# Side-chain changes in a minibinder against ClpS

The target is the ATP-dependent Clp protease adaptor ClpS from Sciscionella.

Target sequence: MVRLSLISDDVNASEAVAYALHRVFGWSEGIAASYARRAHADGSVELGSYPERGEAEELAARLLAFGMLARITPEEATDA

Starting binder sequence: SEDVDSLFRALETGDIDEALEIAKKLFKKAEKEAKENPSDDNEELYFLAQSLYNRVKHLKKNGPDPEDVEAIKAMLEEFAKALA

This is the structural model for those sequences.
């Protein structure tokens, strides 16, 4: 399992972030806007969890084409 | 397009001022077209051009950053594809 997160920076306007999420994930404009607001407020927002890293990498590449930075991190229940 | 190719070349040569000027030109054209002729295609070009322009501005402000360059190249490729 890997976690895909959108990284908020001061480059993209909230509406551009929401547009990218709408296009990449097919989310409604309202849901995409909610995620964009969370990313701005928290510096990042979790977009989803995926069984294969390649799946998350493909989504990250699609986000990058819209100018959005994403991070892929291991997702496991560990002591560390 | 000629502007997309010129922007790629400006990035390759490190001429960030030229890259910024071209990115601004692309954004202003896309903004005008989306306003005058609303469509899904023109909306996509508008947001791609906006994000491209903003990322090039960030690159100029903060200096060379591999993430900025990678994002700009990906957006340029997508923009070129959307123009086709």
């Amino acid at each position: 399992m890997v976690r895909l997160s959108l990284i908020s920076d001061d480059v993209n306007a909230s509406e551009a972030v929401a547009y990218a999420l709408h296009r990449v994930f097919g989310w409604s404009e309202g849901i995409a806007a909610s995620y964009a607001r969370r990313a701005h407020a928290d510096g990042s927002v979790e977009l989803g969890s995926y069984p294969e890293r390649g799946e998350a990498e493909e989504l990250a590449a699609r986000l990058l084409a819209f100018g959005m930075l994403a991070r892929i991190t291991p997702e496991e229940a560990t002591d560390a | 397009s000629e502007d997309v190719d010129s922007l790629f070349r400006a990035l390759e040569t490190g001429d960030i001022d030229e890259a910024l000027e071209i990115a601004k030109k692309l954004f202003k054209k896309a903004e005008k077209e989306a306003k005058e002729n609303p469509s899904d295609d023109n909306e996509e070009l508008y947001f791609l051009a906006q994000s491209l322009y903003n990322r090039v501005k960030h690159l100029k402000k903060n200096g060379p950053d591999p993430e900025d360059v990678e994002a700009i190249k990906a957006m340029l490729e997508e923009f070129a594809k959307a123009l086709a």

All structures and binding effects described here are predicted by computation, and none is measured.

## 1. Met75→Val

Met75→Val yields a binder predicted to grip the target more firmly than the starting design. In helix 4 of the binder, Met75 rests against target Phe66 and Gly67. The shorter valine reaches only Phe66, and binder Ser51 also loses its hydrogen bond to target Asn12. These losses do not explain the gain, although a compact, less flexible side chain may be easier to accommodate here. The variant becomes the incumbent, the design on which further changes are made.

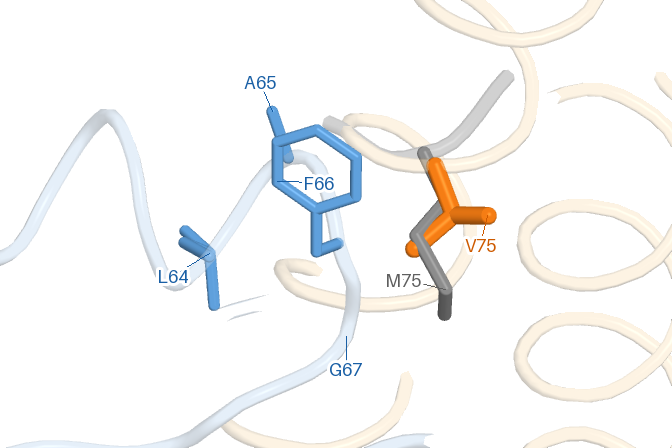
Met75→Val beside target Leu64, Ala65, Phe66 and Gly67, with the old side chain in gray, the new one in orange and target residues in blue. Here and below, any dashes link polar atoms that lie close in one sampled model; a bond that most other predictions lack is treated as absent in the text.

## 2. Gln50→Phe + Ala74→Leu

Bearing Gln50→Phe + Ala74→Leu, the binder is predicted to bind far less strongly than the incumbent. Gln50, in helix 3, only grazes target Ala13, Glu15 and Ala16, while Ala74, in helix 4, sits against target Leu64. The variant cannot be placed reliably on the target, so its contacts are unknown. Both replacements add bulk, making crowding a plausible cause, but neither is tested alone.

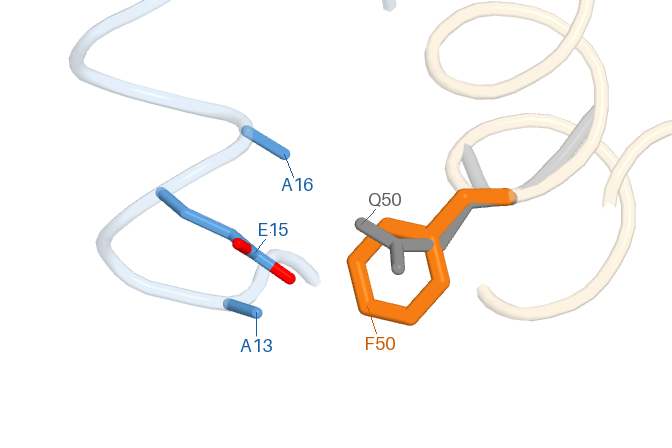
Gln50→Phe, overlaid on the incumbent's pose, near target Ala13, Glu15 and Ala16.

## 3. Arg55→Ile + Glu78→Phe

Variant Arg55→Ile + Glu78→Phe shows a large loss in predicted affinity. In the incumbent, Arg55 of helix 3 forms a salt bridge with target Asp9, hydrogen-bonds to the Gly67 backbone and lies against Val11 and Leu69. Binder Glu78, in helix 4, touches target Ala65. No dependable bound structure emerges for the variant. Isoleucine can supply neither the charge nor the side-chain hydrogen bond of arginine, which is a likely cost, though the bulky Phe78 may contribute.

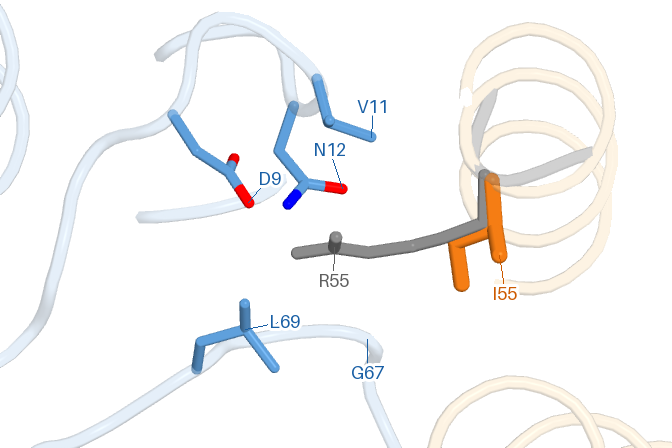
Arg55→Ile, overlaid on the incumbent's pose, with target Asp9, Val11, Gly67 and Leu69.

## 4. Glu44→Asp + Phe47→Gly

With Glu44→Asp + Phe47→Gly, the result is a much looser predicted binder than the incumbent. Both positions lie in helix 3, where Glu44 pairs with target Arg23 and Phe47 covers target Glu15, Ala16 and Tyr19. How the variant would sit on the target is uncertain. Aspartate shortens the acid's reach, while glycine removes the ring and tends to destabilize helices, so either change could be responsible.

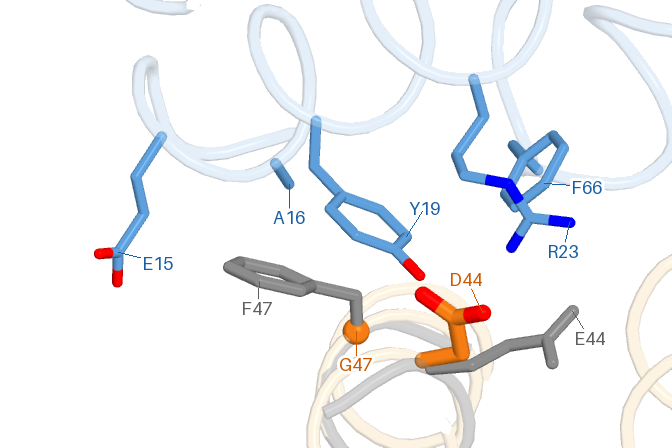
Glu44→Asp + Phe47→Gly, superimposed on the incumbent's pose, with target Glu15, Ala16, Tyr19 and Arg23.

## 5. Glu43→Arg + Glu78→Asn

Glu43→Arg + Glu78→Asn yields a binder expected to hold the target more firmly than the incumbent. In helix 3, Arg43 keeps the glutamate's contact with target Tyr19 and adds a salt bridge to target Glu29. Binder Asn78 still touches target Ala65 and now hydrogen-bonds to its backbone. Binder Glu44 also gains a hydrogen bond to target Tyr19 and packing against Tyr19 and Phe66. Better polar pairing at both sites plausibly accounts for the gain, although their shares cannot be separated. Both changes are carried forward.

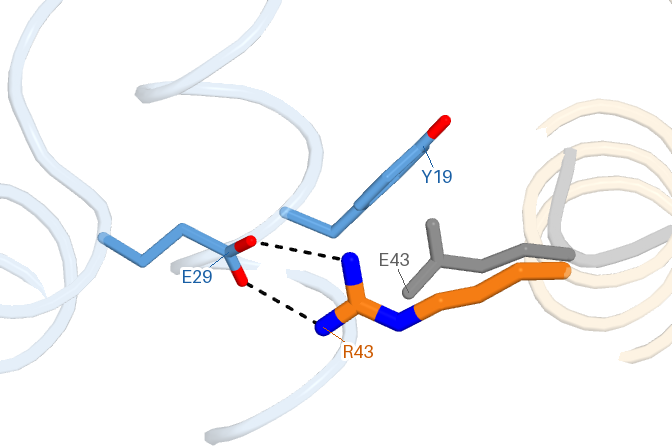
Glu43→Arg with target Tyr19 and Glu29.

## 6. Glu67→Pro + Glu70→Gln

Bearing Glu67→Pro + Glu70→Gln in helix 4, the binder binds with essentially unchanged predicted strength. Binder position 67 trades a salt bridge with target Arg71 for packing against target Leu69, and position 70 nearly loses contact with target Leu64. Elsewhere, binder Tyr46 and Gln50 gain hydrogen bonds to target Glu15. The gains and losses may cancel, or each may matter little. The incumbent is retained.

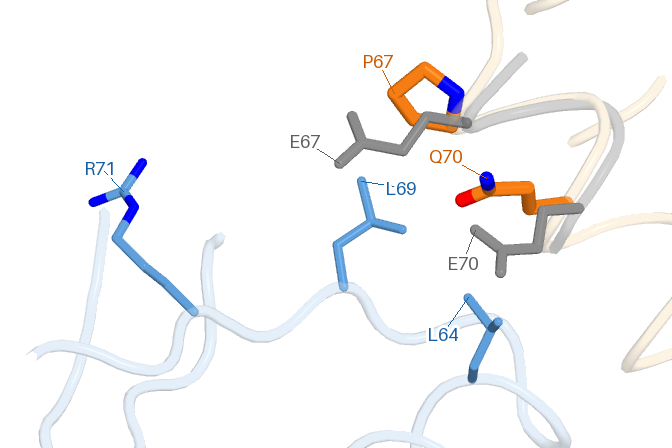
Glu67→Pro + Glu70→Gln with target Leu64, Leu69 and Arg71.

## 7. Ser51→Ile + Ala71→Val

Variant Ser51→Ile + Ala71→Val shows a gain in computed affinity. In helix 3, the hydrogen bond from Ser51 to the backbone of target Phe66 gives way to isoleucine packing against target Ala16, Phe66 and Met68. In helix 4, Val71 keeps the alanine's contact with target Leu64 and also reaches Gly67. Binder Arg55 loses its packing against target Leu69, as does binder Val75 against target Phe66. Fuller burial of nonpolar surface probably outweighs these losses, and both changes enter the incumbent.

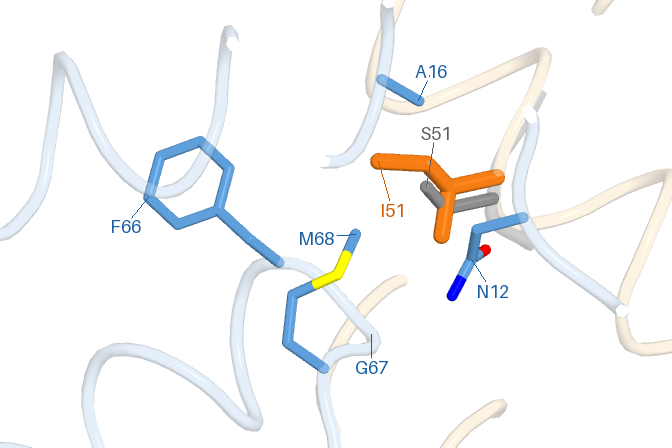
Ser51→Ile among target Asn12, Ala16, Phe66, Gly67 and Met68.

## 8. Glu44→Thr + Arg55→Leu

With Glu44→Thr + Arg55→Leu, the design is modelled as a looser binder than the incumbent. Thr44 hydrogen-bonds to target Tyr19 and Arg23 but lacks the glutamate's salt bridge and its packing against Tyr19 and Phe66. Leu55 retains only target Val11, giving up the Asp9 salt bridge and the Gly67 backbone hydrogen bond. Binder Glu67 and Glu70 also lose contact with target Leu69 and Leu64, respectively. As in variant 3, removal of the arginine's polar contacts is a likely, but not isolated, cause.

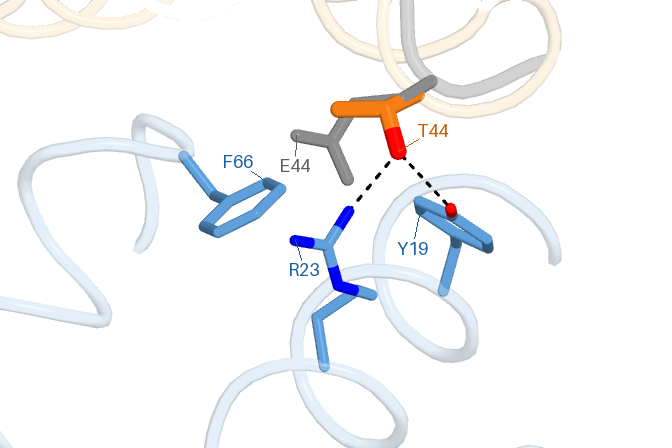
Glu44→Thr with target Tyr19, Arg23 and Phe66.

## 9. Phe47→Leu + Leu48→Phe

Phe47→Leu + Leu48→Phe yields a binder predicted to grip less firmly than the incumbent. Leu47 still meets target Glu15 and Tyr19 but misses Ala16. Its helix 3 neighbor Phe48 touches target Phe66 as leucine does, gaining no new partner. Packing is also lost between binder Arg43 and target Tyr19, binder Glu44 and target Phe66, and binder Ile51 and target Met68. Because the swap preserves overall composition, the result suggests that the placement of hydrophobic bulk matters.

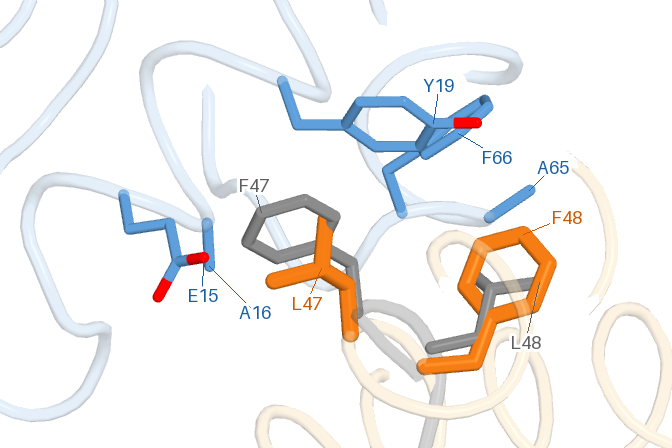
Phe47→Leu + Leu48→Phe with target Glu15, Ala16, Tyr19 and Phe66.

## 10. Glu12→Lys

Bearing Glu12→Lys, the binder is expected to bind about as strongly as the incumbent. This helix 1 position makes no persistent contact with the target as either glutamate or lysine, which probably explains why reversing its charge has so little effect. The change is not kept.

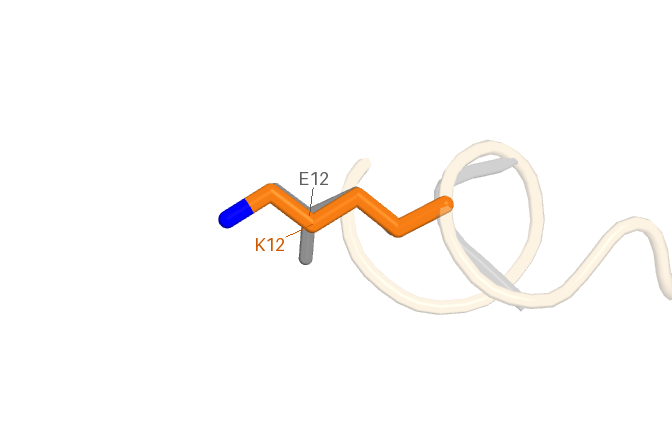
Glu12→Lys, with no target residue near enough to be shown.

## 11. Asn54→Val + Arg55→Asn

Variant Asn54→Val + Arg55→Asn shows a large drop in computed affinity. In helix 3, Val54 packs against target Val11 and Asn12, whereas Asn54 only brushes Val11. Binder Asn55 hydrogen-bonds to target Asn12 but keeps none of the arginine's contacts with Asp9, Val11 and Gly67. Binder Val75 regains target Phe66, while binder Arg43 loses its packing against target Tyr19, and binder Glu44 loses its Tyr19 hydrogen bond and Phe66 contact. A short, neutral side chain appears to be a poor substitute for Arg55, though Val54 may share the blame.

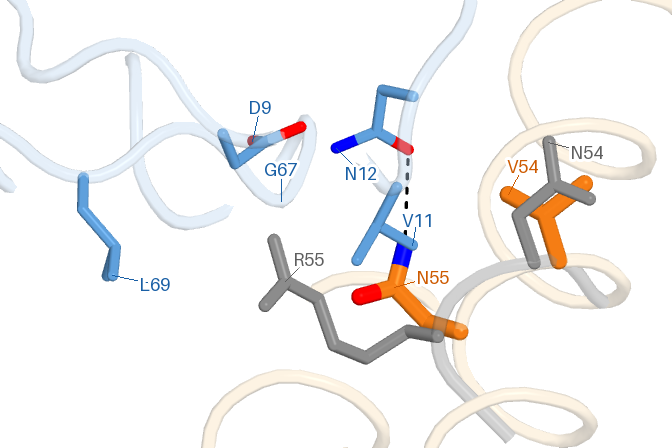
Asn54→Val + Arg55→Asn with target Asp9, Val11, Asn12 and Gly67.

## 12. Leu48→Ile + Val75→Ala

With Leu48→Ile + Val75→Ala, the predicted complex is looser than the incumbent's. Ile48 preserves the contact with target Phe66. Ala75, like valine, only skims target Leu64, Ala65 and Gly67, and it no longer reaches Phe66. Binder Ile51 gains contact with target Asn12, but binder Glu67 and Glu70 lose target Leu69 and Leu64. The altered side-chain shapes may shift how helix 4 is seated, an effect that cannot be assigned to either change.

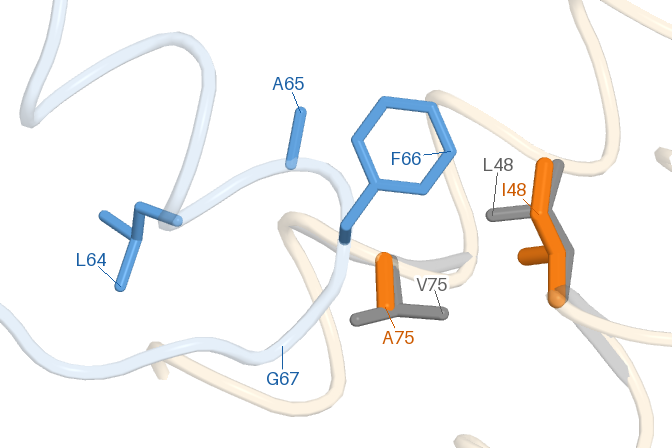
Leu48→Ile + Val75→Ala beside target Leu64, Ala65, Phe66 and Gly67.

## 13. Glu44→Arg + Glu70→Met

Glu44→Arg + Glu70→Met yields a binder predicted to grip about as firmly as the incumbent. Arg44 gives up the glutamate's contacts with target Tyr19 and Phe66 and replaces the salt bridge to target Arg23 with a nearby like charge. Met70 rests against target Leu64 as glutamate does. These contacts would suggest a loss and do not explain the outcome. Either Glu44 contributes less than it appears to, or methionine compensates. Neither change is adopted.

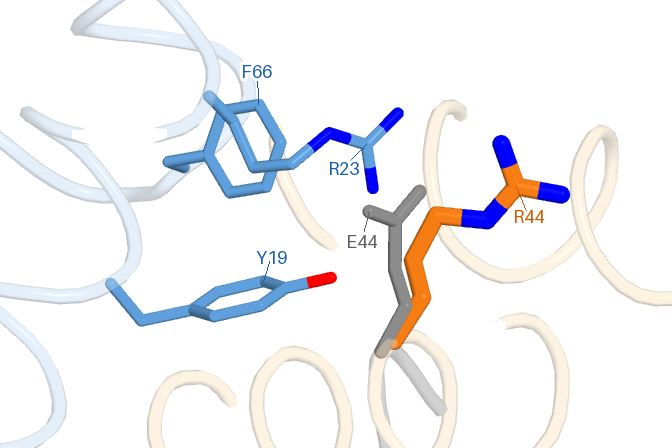
Glu44→Arg with target Tyr19, Arg23 and Phe66.

## 14. His58→Asn

Bearing His58→Asn in helix 3, the binder has about the same predicted binding strength. Both side chains lie against target Val11, so the ring seems unnecessary for that contact. Binder Arg55 gains packing against target Gly67, while binder Glu67 and Glu70 lose target Leu69 and Leu64. The same losses occur in variants 8 and 12, and their appearance here suggests that they alone do not explain those results. The incumbent stands.

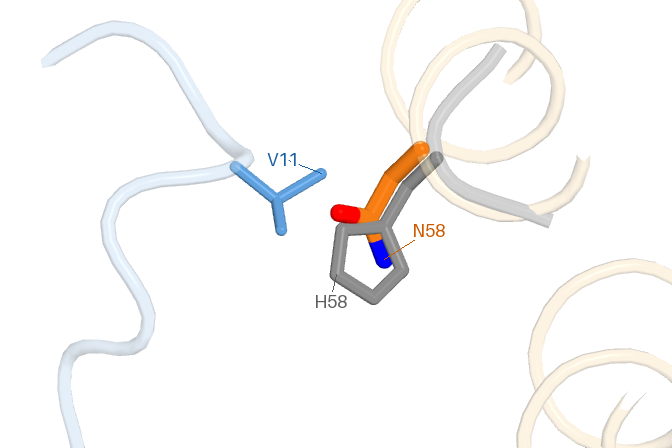
His58→Asn beside target Val11.

## 15. Glu44→Asp + Leu48→Phe

Variant Glu44→Asp + Leu48→Phe shows a large loss in modelled affinity. Asp44 keeps the salt bridge to target Arg23 and the hydrogen bond to Tyr19, and adds a bond from its own backbone to Tyr19, but it no longer packs against Tyr19 or Phe66. Binder Phe48 still meets target Phe66. These modest differences do not account for the size of the loss. Each change also appears in an earlier unfavorable pair, so both remain suspect.

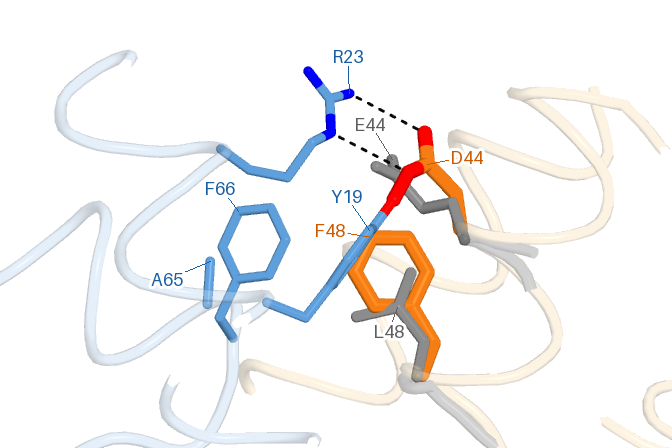
Glu44→Asp + Leu48→Phe with target Tyr19, Arg23, Ala65 and Phe66.

## 16. Phe47→His + Gln50→Glu

With Phe47→His + Gln50→Glu, the design is computed to be about as tight a binder as the incumbent. His47 keeps contact with target Tyr19 but not Glu15 or Ala16. Glu50 loses the glutamine's hydrogen bond to target Glu15 and only grazes Ala13 and Ala16. Set beside the glycine and leucine variants, this hints that a flat ring against Tyr19 is the useful feature of binder position 47. The changes are not carried forward.

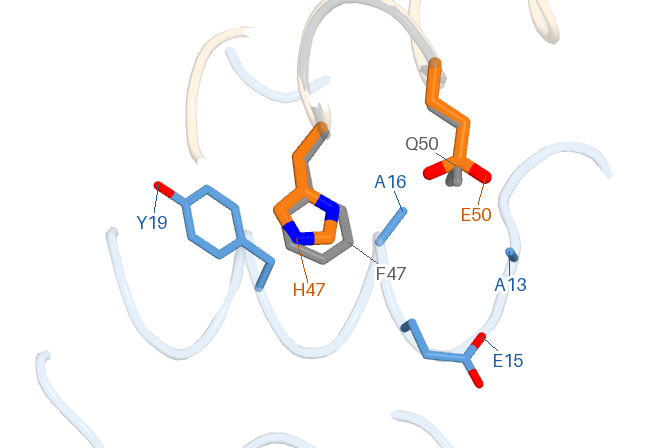
Phe47→His + Gln50→Glu with target Ala13, Glu15, Ala16 and Tyr19.

## 17. Arg55→Leu + Val75→Ile

Arg55→Leu + Val75→Ile yields a binder expected to hold the target far less firmly than the incumbent. Its position on the target is too uncertain for contacts to be assigned. Leucine cannot reproduce the arginine's bonds to target Asp9 and the Gly67 backbone, in keeping with the other replacements of Arg55. Isoleucine may add crowding where binder Val75 lightly touches target Leu64 through Gly67.

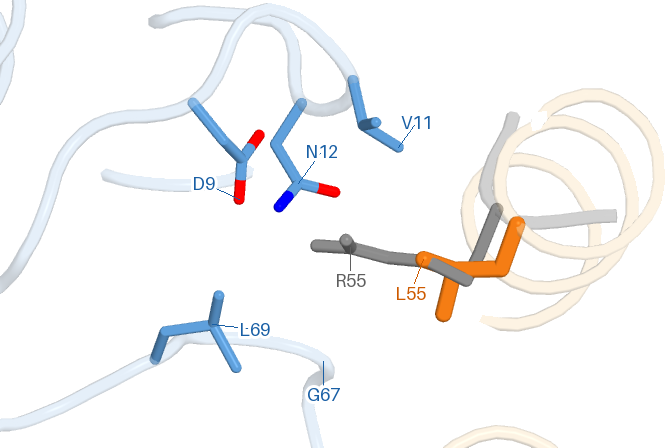
Arg55→Leu, overlaid on the incumbent's pose, with target Asp9, Val11, Gly67 and Leu69.

## 18. Ile51→Gln

Bearing Ile51→Gln, the binder is predicted to bind less strongly. Glutamine keeps the contacts with target Ala16 and Met68 and adds a hydrogen bond to the Gly67 backbone, but loses the packing against Phe66. This single change isolates binder position 51 and suggests that a hydrogen bond does not repay the cost of placing a polar group in this nonpolar patch. That reading also fits the replacement of serine in variant 7. The incumbent is retained.

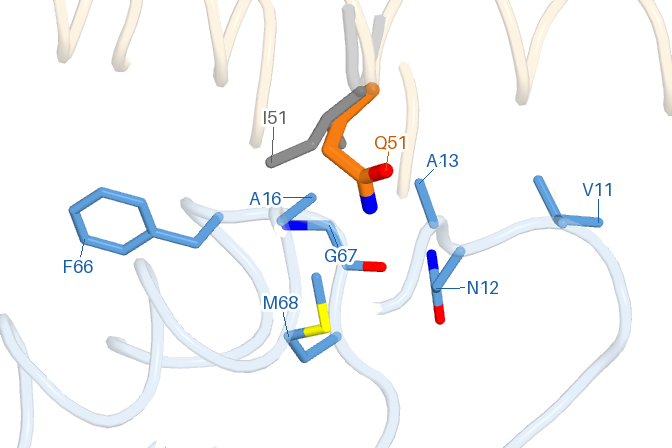
Ile51→Gln among target Ala16, Phe66, Gly67 and Met68.

## Final design and target preferences

The best design is variant 7, which carries Glu43→Arg + Ser51→Ile + Ala71→Val + Met75→Val + Glu78→Asn. It is predicted to bind far more strongly than the starting design, and its interface is modelled with confidence.

Final binder sequence: SEDVDSLFRALETGDIDEALEIAKKLFKKAEKEAKENPSDDNRELYFLAQILYNRVKHLKKNGPDPEDVEVIKAVLENFAKALA

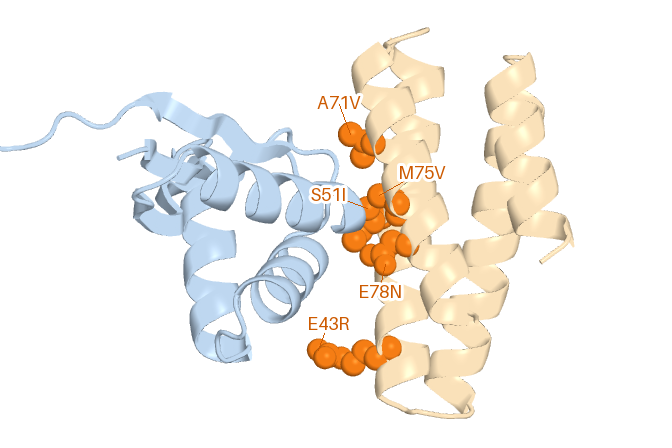
The final complex, with the target in pale blue, the binder in pale orange and side chains that differ from the start as orange spheres.

The predictions favor a nonpolar center on binder helices 3 and 4, flanked by polar contacts. The most direct evidence supports hydrophobic isoleucine at position 51, against target Ala16, Phe66 and Met68, and valine over methionine at 75. Arginine is favored at 55, where it reaches target Asp9 and the Gly67 backbone: every variant lacking it loses predicted affinity, although each carries a second change.

Paired changes also support Arg43 opposite target Glu29, Asn78 at the backbone of target Ala65, and Val71 against target Leu64 and Gly67. More tentatively, they favor an aromatic ring at binder position 47 against target Tyr19, and leucine at 48 against target Phe66. Binder positions 12, 58, 67 and 70 tolerate the replacements tried, and the salt bridge from binder Glu44 may be dispensable.

The predictions argue against shortening and neutralizing Arg55 or placing a polar side chain at 51. With less certainty about the individual changes, they also disfavor removing the ring at 47, reshaping Leu48, shortening Glu44, and enlarging positions 50 and 74 together.